# Designing an antibody Fv against RelE

The target is the addiction module toxin RelE from unclassified Acidobacteriota.

Target sequence: MSWTVSYTETAAKAIRKLDPQVKARVRAAIDALREDPHRGKSLQLTLKGLYSWRTGDWRILYRIEAQKIQILVITVGHRREVYDRIRELLK

Starting Fv, numbered sequentially along each chain: VH: QVQLVQSGAEVQKPGASVKVSCKASGYTFTSNLINWVRQATGQGLEWMGWMDLKYGDTGYAQKFQGRVTLTRNTSISTAYMELTSLRSEDTAVYYCATSQYDIETDSFYMAYWGQGTLVTVSS VL: DIQLTQSPSSLSASVGDSVTITCRASQGISSYLAWYQQRPGKVPEVLIYAANRLQSGVPSRFSGSGSGTDFTLTISSLQPEDVATYYCQKTGGSPNTFGQGTRLEIK

Folding the sequences together gives this model.
Amino acid sequence: MSWTVSYTETAAKAIRKLDPQVKARVRAAIDALREDPHRGKSLQLTLKGLYSWRTGDWRILYRIEAQKIQILVITVGHRREVYDRIRELLK
Amino acid sequence: QVQLVQSGAEVQKPGASVKVSCKASGYTFTSNLINWVRQATGQGLEWMGWMDLKYGDTGYAQKFQGRVTLTRNTSISTAYMELTSLRSEDTAVYYCATSQYDIETDSFYMAYWGQGTLVTVSS
Amino acid sequence: DIQLTQSPSSLSASVGDSVTITCRASQGISSYLAWYQQRPGKVPEVLIYAANRLQSGVPSRFSGSGSGTDFTLTISSLQPEDVATYYCQKTGGSPNTFGQGTRLEIK
């Protein structure tokens, strides 16, 4: 019983821009998260309510929408930049 | 259970092309990556490239860039490898293999291999 | 372009011996390395992934270690069925390069 995945416009655009090798890795990680999205790191403070999953040097930021049995991918980015970018996007 | 079934052996002349098919069945949604690997008689494994069967993205080893083309037909879960301008050095067994992804280690490995397709290039 | 160099290229050992095969990457690859066994006339089969994780169904006499650039495969208490060529592979993205292989024979 797998969770469904949906993407924000921001996440979809971010994934489309990735090099093919990184894109394949990110997609594999997201697909694997469908089995148990609570495996990700629950974020705190200004990012409370989001989860983060690491794959290589990349981070997948997402929400768990339990009512819908759904993962909403908010964005994907390089570990050096992704948290600053998401903080700006949220404010 | 995942099975990869490849097309039969081929004999080709130098300068011709060959297209090998690899049909996936029993495939779970843990990874859609199909790799192509060749092995000449008595030689080691040589990675040629990969394709994401679901999305169509490809990557090629530098040695084969320009001579190999990977394609697929998603409706029948089949990947194809076409190698052009064949030479005697291309005589080898050609394998397709799936990559499995293990989320715990964030790692890939080639878990399921096709039976291999012998391609012989002779005049 | 990451290159993987295995040592030795071939070795011969007796049943019951412990053998070690090394794989050296030309640049760091973290733990993104797998080991494969190819018995004569057979297709390759994965033994180890993530440098040190034993694949299901593989005998515990096989083990892997290392990270970064230096990796080892160890076979303890060698058995006759271990006659094969062993390959390391960098995994997880293009290129998914193989080492040149290590041929293991009994005696």

All structures and binding effects here are predicted by computation, and none is measured.

## 1. Heavy-chain F29Y

Heavy-chain Phe29, in CDR-H1, rests against the target's Asp31. Is binding lost with F29Y, which adds a hydroxyl to the ring?

No, it is predicted to improve, and this becomes the current lead. Tyr29 has no steady partner on the target, so the contacts leave the gain unexplained.

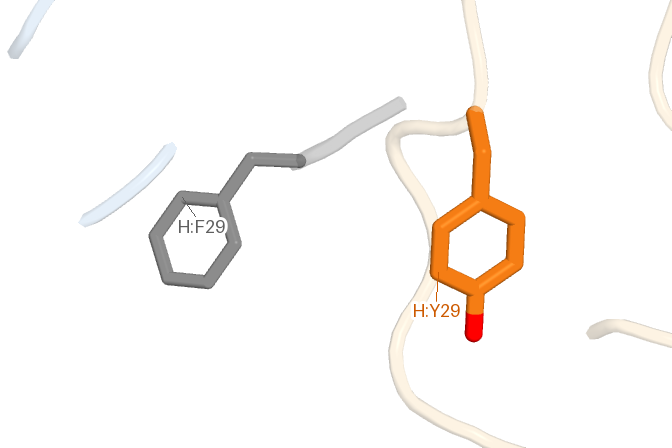
Heavy-chain F29Y, old binder laid onto the new pose, with the old side chain gray and the new orange; target residues, otherwise blue, are too distant to draw. Throughout, dashed lines are the polar contacts of just the one model drawn; the text goes by what most predictions agree on, which may be fewer bonds.

## 2. Heavy-chain D106K

Heavy-chain Asp106, in CDR-H3, holds the target's Arg25 through a salt bridge and a backbone hydrogen bond. It also lies against target Thr55, hydrogen-bonding to it and to the Gly56 backbone. Which way does affinity move with D106K?

Downward, the prediction says. Lysine trades those contacts for packing against target Trp53, near the positive Arg54, so lost bonds and repulsion probably both contribute. Elsewhere, heavy-chain Tyr29 meets target Arg34, and heavy-chain Trp50 leaves target Gln21.

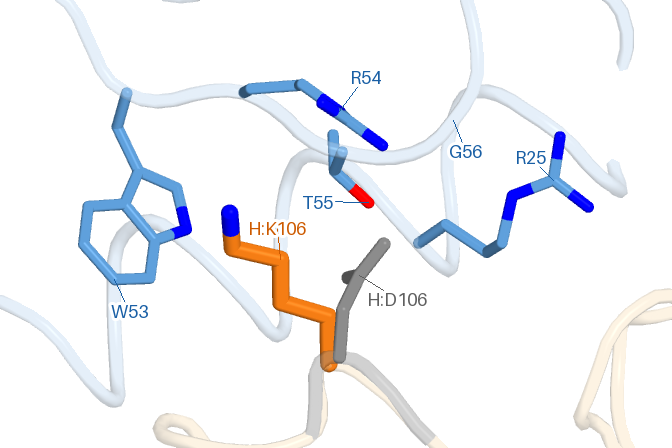
Heavy-chain D106K with target Arg25, Trp53, Arg54, Thr55 and Gly56.

## 3. Light-chain Y32K

Light-chain Tyr32, in CDR-L1, only grazes the target's Arg25 and Gly56. What is your call on Y32K: keep, cut, or indifferent?

Cut; predicted binding is far worse. The Fv has no reliable placement on the target, perhaps because a positive charge is unwelcome beside Arg25.

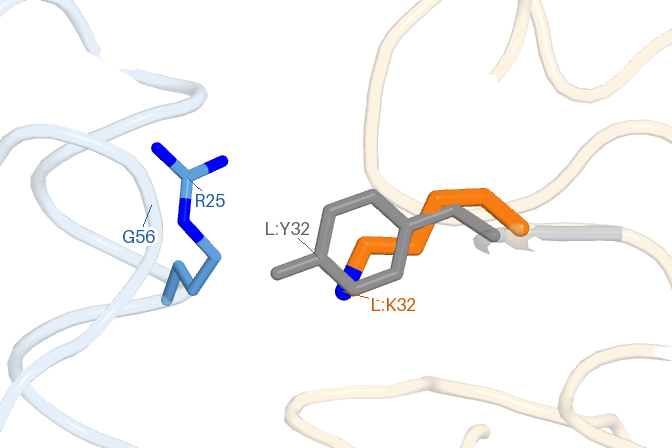
Light-chain Y32K with target Arg25 and Gly56.

## 4. Heavy-chain D106Q

Heavy-chain Asp106 links the target's Arg25, Thr55 and Gly56. In which direction does D106Q, longer and neutral, push binding?

Downward, as modelled. Glutamine still touches Thr55 and hydrogen-bonds to the target backbone at Arg54 and Gly56, but the bonds to Arg25 vanish, which is the likely cost. Heavy-chain Trp50 also loses target Gln21.

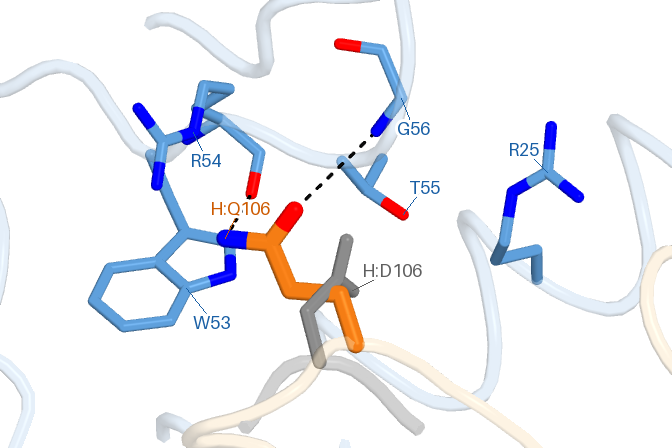
Heavy-chain D106Q with target Arg25, Trp53, Arg54, Thr55 and Gly56.

## 5. Heavy-chain D106E

D106E retains the charge that heavy-chain Asp106 offers target Arg25 and adds a methylene. Can you predict how affinity shifts?

Downward; affinity is expected to drop steeply. No dependable bound arrangement emerges. Charge alone seems insufficient, and aspartate's short reach may be what fits between the target's Arg25, Thr55 and Gly56.

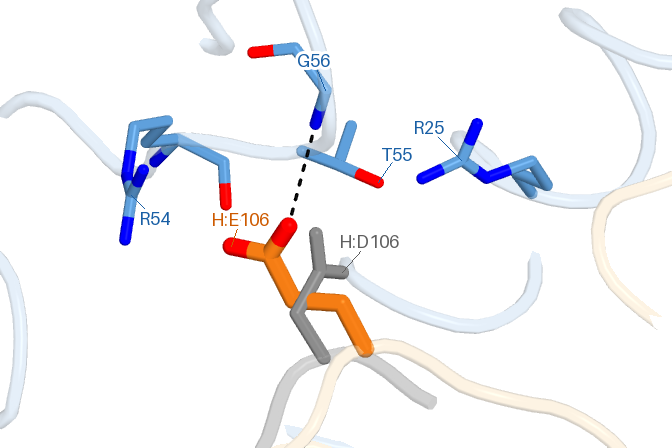
Heavy-chain D106E with target Arg25, Arg54, Thr55 and Gly56.

## 6. Light-chain Y32R

Light-chain Tyr32 brushes target Arg25 and Gly56 with an uncharged aromatic side chain. Is binding lost with Y32R?

Yes, predicted binding declines. The new arginine sits near Arg25, suggesting a repulsion that would also fit the lysine result. Heavy-chain Tyr29 gains packing and a hydrogen bond with target Glu35, apparently too little to compensate.

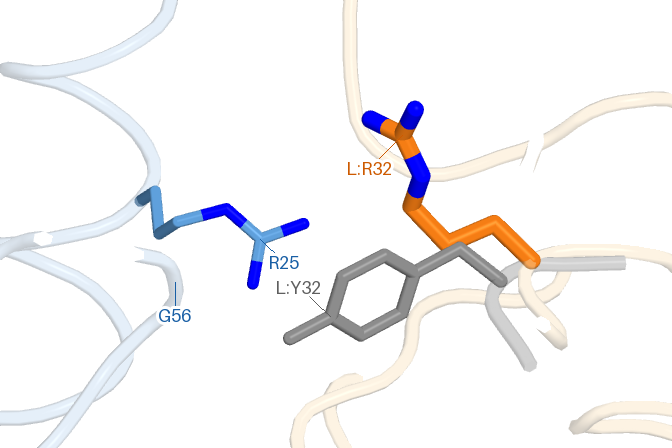
Light-chain Y32R with target Arg25 and Gly56.

## 7. Heavy-chain L33V

Heavy-chain Leu33, in CDR-H1, leans on Ala24 in a target helix. Which way does affinity move with the smaller L33V?

Sharply downward, by the computation, and the complex cannot be placed with confidence. Valine is shorter and branches nearer the backbone, so it may fail to reach the alanine's methyl group.

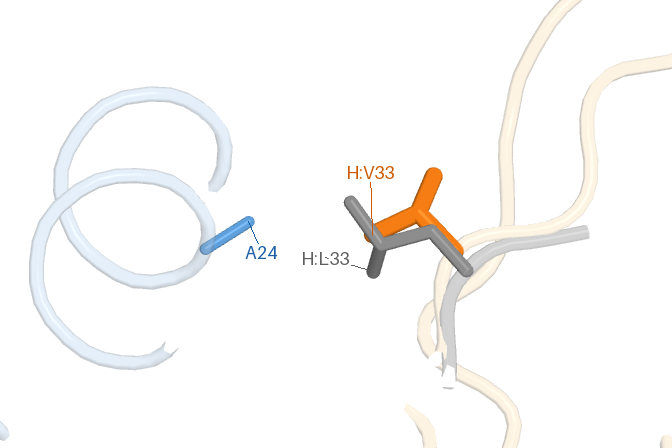
Heavy-chain L33V with target Ala24.

## 8. Heavy-chain L33D

L33D puts a carboxylate where heavy-chain Leu33 meets target Ala24. Keep, cut, or indifferent?

Cut; modelled binding is much weaker, again without a trustworthy pose. Aspartate would probably have to shed water against a methyl group that offers its charge nothing in return.

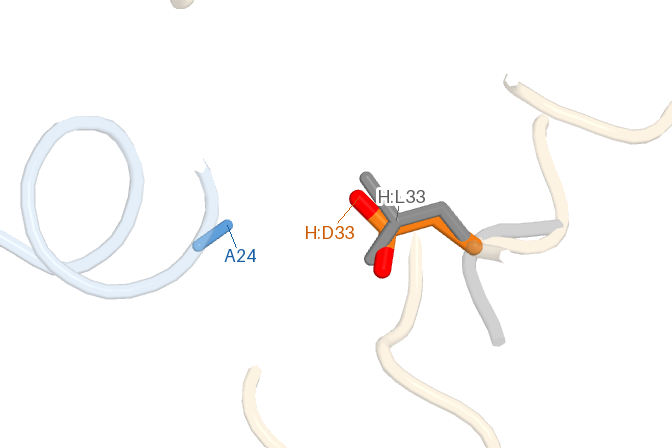
Heavy-chain L33D, laid onto the earlier design's pose, with target Ala24.

## 9. Heavy-chain I103V

Heavy-chain Ile103, in CDR-H3, nestles among the target's Ala32, Leu33, Arg39 and Trp53. In which direction does I103V push binding?

Nowhere; predicted binding stays about the same, and the current lead keeps isoleucine. Valine gives up target Leu33 and Arg39 but retains Ala32 and Trp53, which may be the contacts that matter most here.

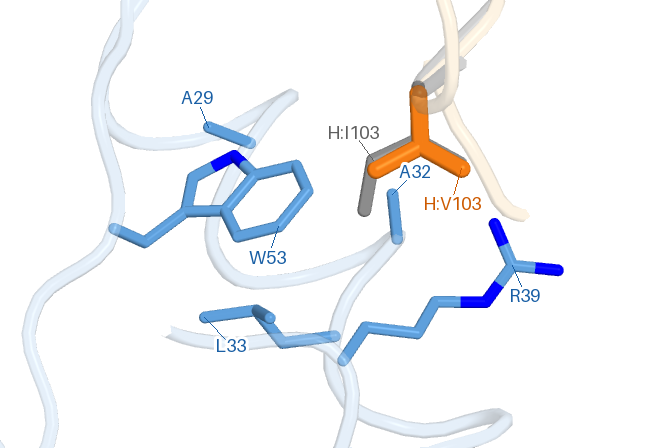
Heavy-chain I103V with target Ala29, Ala32, Leu33, Arg39 and Trp53.

## 10. Heavy-chain D57E

In the current lead, heavy-chain Asp57 of CDR-H2 forms salt bridges with target Lys23 and Arg27. What shift in affinity do you predict for D57E?

Downward; computed affinity drops. Glutamate keeps both bridges and adds packing against Lys23, so the contacts do not explain the loss. Holding a more flexible side chain in place may carry a cost.

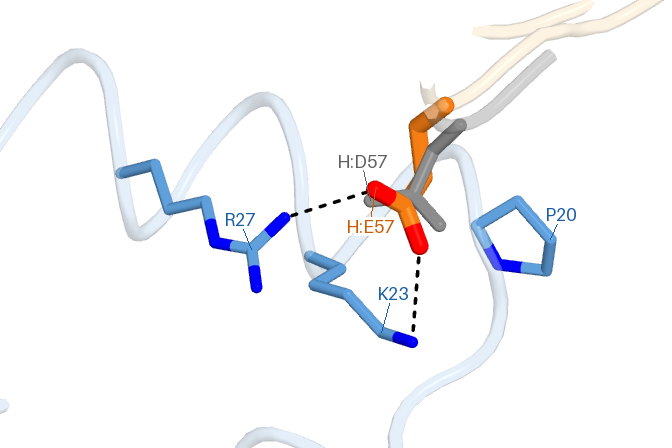
Heavy-chain D57E with target Pro20, Lys23 and Arg27.

## 11. Heavy-chain F108L

Heavy-chain Phe108, in CDR-H3, covers the target's Arg25 and Ala28. Is binding lost with F108L, which remains hydrophobic?

Yes, the predicted loss is large, and no convincing complex forms. Leucine probably cannot match the broad, flat surface that the ring lays against this helix.

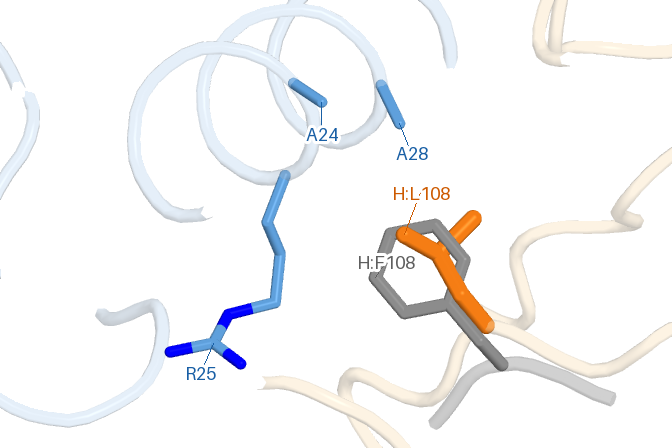
Heavy-chain F108L with target Ala24, Arg25 and Ala28.

## 12. Heavy-chain L33F

L33F brings a bulkier hydrophobic group to the spot where heavy-chain Leu33 touches target Ala24. Which way does affinity move?

Far downward, in the prediction. Phenylalanine reaches both Ala24 and Ala28 of the target, but heavy-chain Trp50 loses target Pro20, suggesting crowding. Taken with valine and aspartate, this points to a site closely matched to leucine's size and nonpolar character.

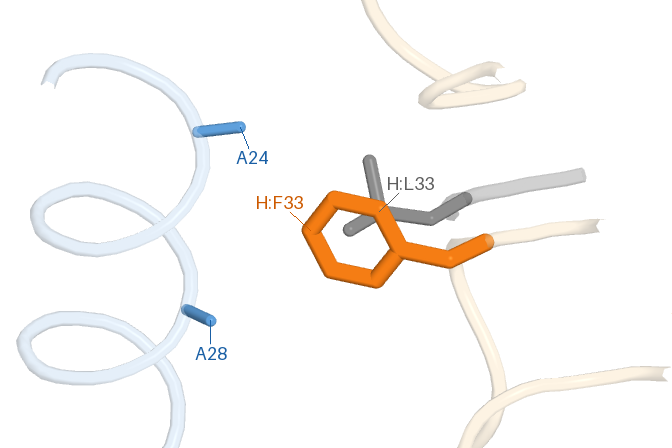
Heavy-chain L33F with target Ala24 and Ala28.

## 13. Heavy-chain M110E

Heavy-chain Met110, in CDR-H3, makes no lasting contact with the target. What is your call on the acidic replacement M110E: keep, cut, or indifferent?

Keep; predicted binding improves, and M110E joins F29Y in the current lead. Glu110 has no steady target contact either. An effect on loop shape or overall charge is possible, but the contacts cannot tell us.

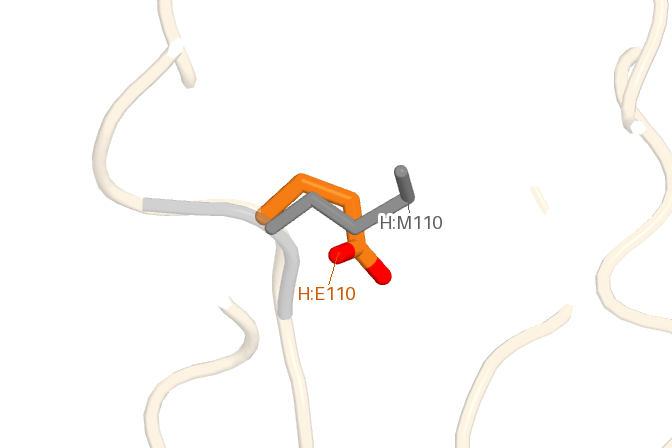
Heavy-chain M110E, with no target residue near enough to draw.

## 14. Heavy-chain Y101W

Heavy-chain Tyr101, in CDR-H3, lies across the target's Ala28, Ala29 and Ala32. In which direction does Y101W push binding?

Steeply downward, as computed, leaving the bound pose uncertain. Small alanines let a ring come close to the helix, and the larger indole may not fit the same space.

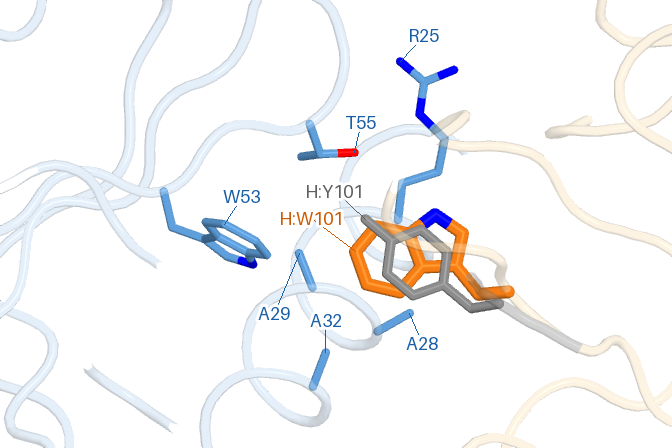
Heavy-chain Y101W with target Arg25, Ala28, Ala29, Ala32, Trp53 and Thr55.

## 15. Light-chain S94N

In the current lead, light-chain Ser94 of CDR-L3 only skims target Gln21. Can you predict how S94N shifts affinity?

Upward; affinity is expected to rise, and the current lead takes on this replacement. Asn94 settles against Gln21, probably because its longer side chain closes a gap while staying polar enough to suit a glutamine.

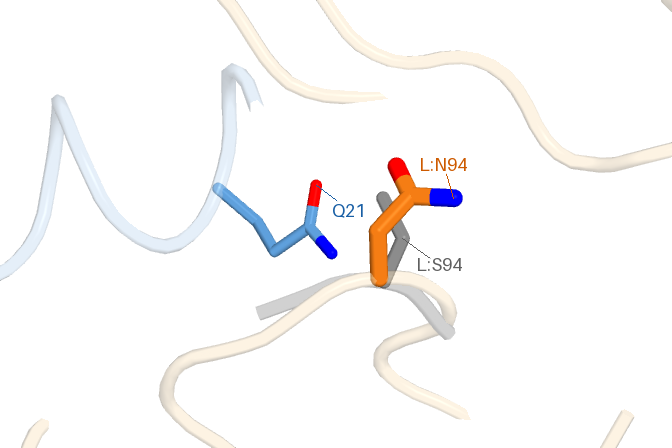
Light-chain S94N with target Gln21.

## 16. Heavy-chain L53T

Heavy-chain Leu53, in CDR-H2, has no consistent target partner. Is binding lost with the smaller, more polar L53T?

No, it is predicted to be roughly preserved, and the current lead keeps leucine. Threonine makes no steady contact either, which may explain the tolerance.

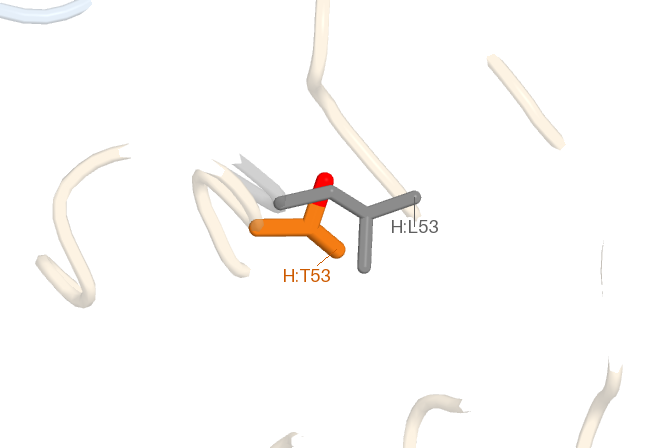
Heavy-chain L53T, with no target residue near enough to draw.

## 17. Heavy-chain D57Q

Heavy-chain Asp57 now forms its salt bridge with target Arg27 alone. Which way does affinity move with the neutral D57Q?

Far downward, as modelled. A hydrogen bond to Arg27 replaces the bridge, and light-chain Tyr32 loses its packing against target Arg25. Alongside D57E, this suggests that both negative charge and short length matter.

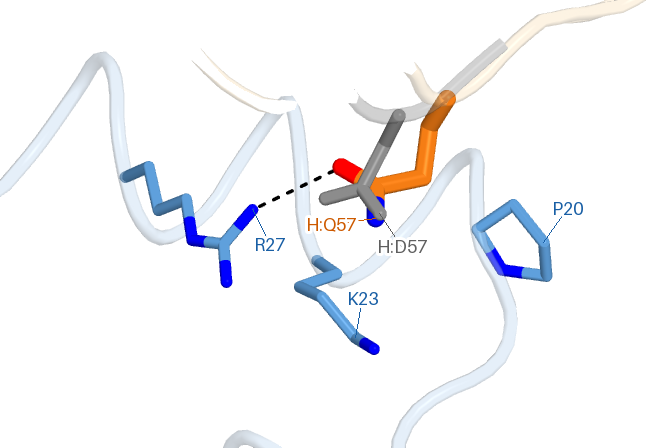
Heavy-chain D57Q with target Pro20, Lys23 and Arg27.

## What does RelE want from a binder?

The best design combines heavy-chain F29Y and M110E with light-chain S94N. It is predicted to bind far better than the start, with a confidently modelled interface.

Final sequence: VH: QVQLVQSGAEVQKPGASVKVSCKASGYTYTSNLINWVRQATGQGLEWMGWMDLKYGDTGYAQKFQGRVTLTRNTSISTAYMELTSLRSEDTAVYYCATSQYDIETDSFYEAYWGQGTLVTVSS VL: DIQLTQSPSSLSASVGDSVTITCRASQGISSYLAWYQQRPGKVPEVLIYAANRLQSGVPSRFSGSGSGTDFTLTISSLQPEDVATYYCQKTGGNPNTFGQGTRLEIK

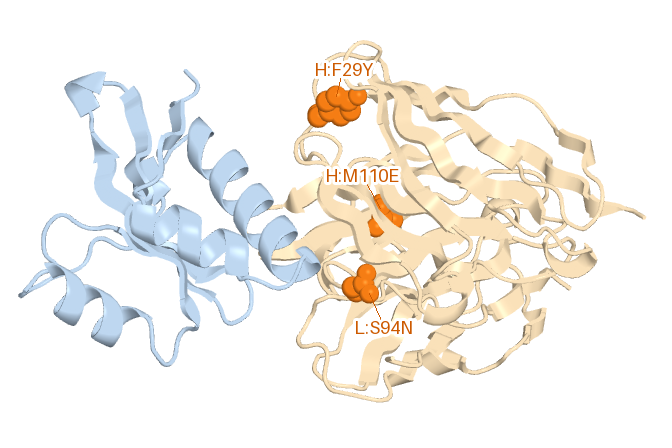
The final complex, target pale blue and binder pale orange, with side chains that differ from the start as orange spheres.

The predictions favor closely fitted packing along the target's alanine-rich helix: heavy-chain Leu33 on Ala24, Phe108 on Arg25 and Ala28, and Tyr101 across Ala28, Ala29 and Ala32. Heavy-chain position 103 accepts isoleucine or valine. Around this core, they favor short acids, with heavy-chain Asp57 facing target Arg27 and heavy-chain Asp106 facing target Arg25, and the amide of light-chain Asn94 against target Gln21. Heavy-chain Tyr29 and Glu110 are favored for reasons the contacts do not reveal.

Other contacts go untested by replacement. Heavy-chain Trp50 and Tyr55 add packing, heavy-chain Glu104 forms a salt bridge with target Arg39, and the light-chain Gly92 backbone hydrogen-bonds to target Arg25.

The predictions argue against positive charge at light-chain 32 or heavy-chain 106, against longer replacements for either aspartate, and against resizing heavy-chain Leu33, Tyr101 or Phe108, even with a chemically similar side chain.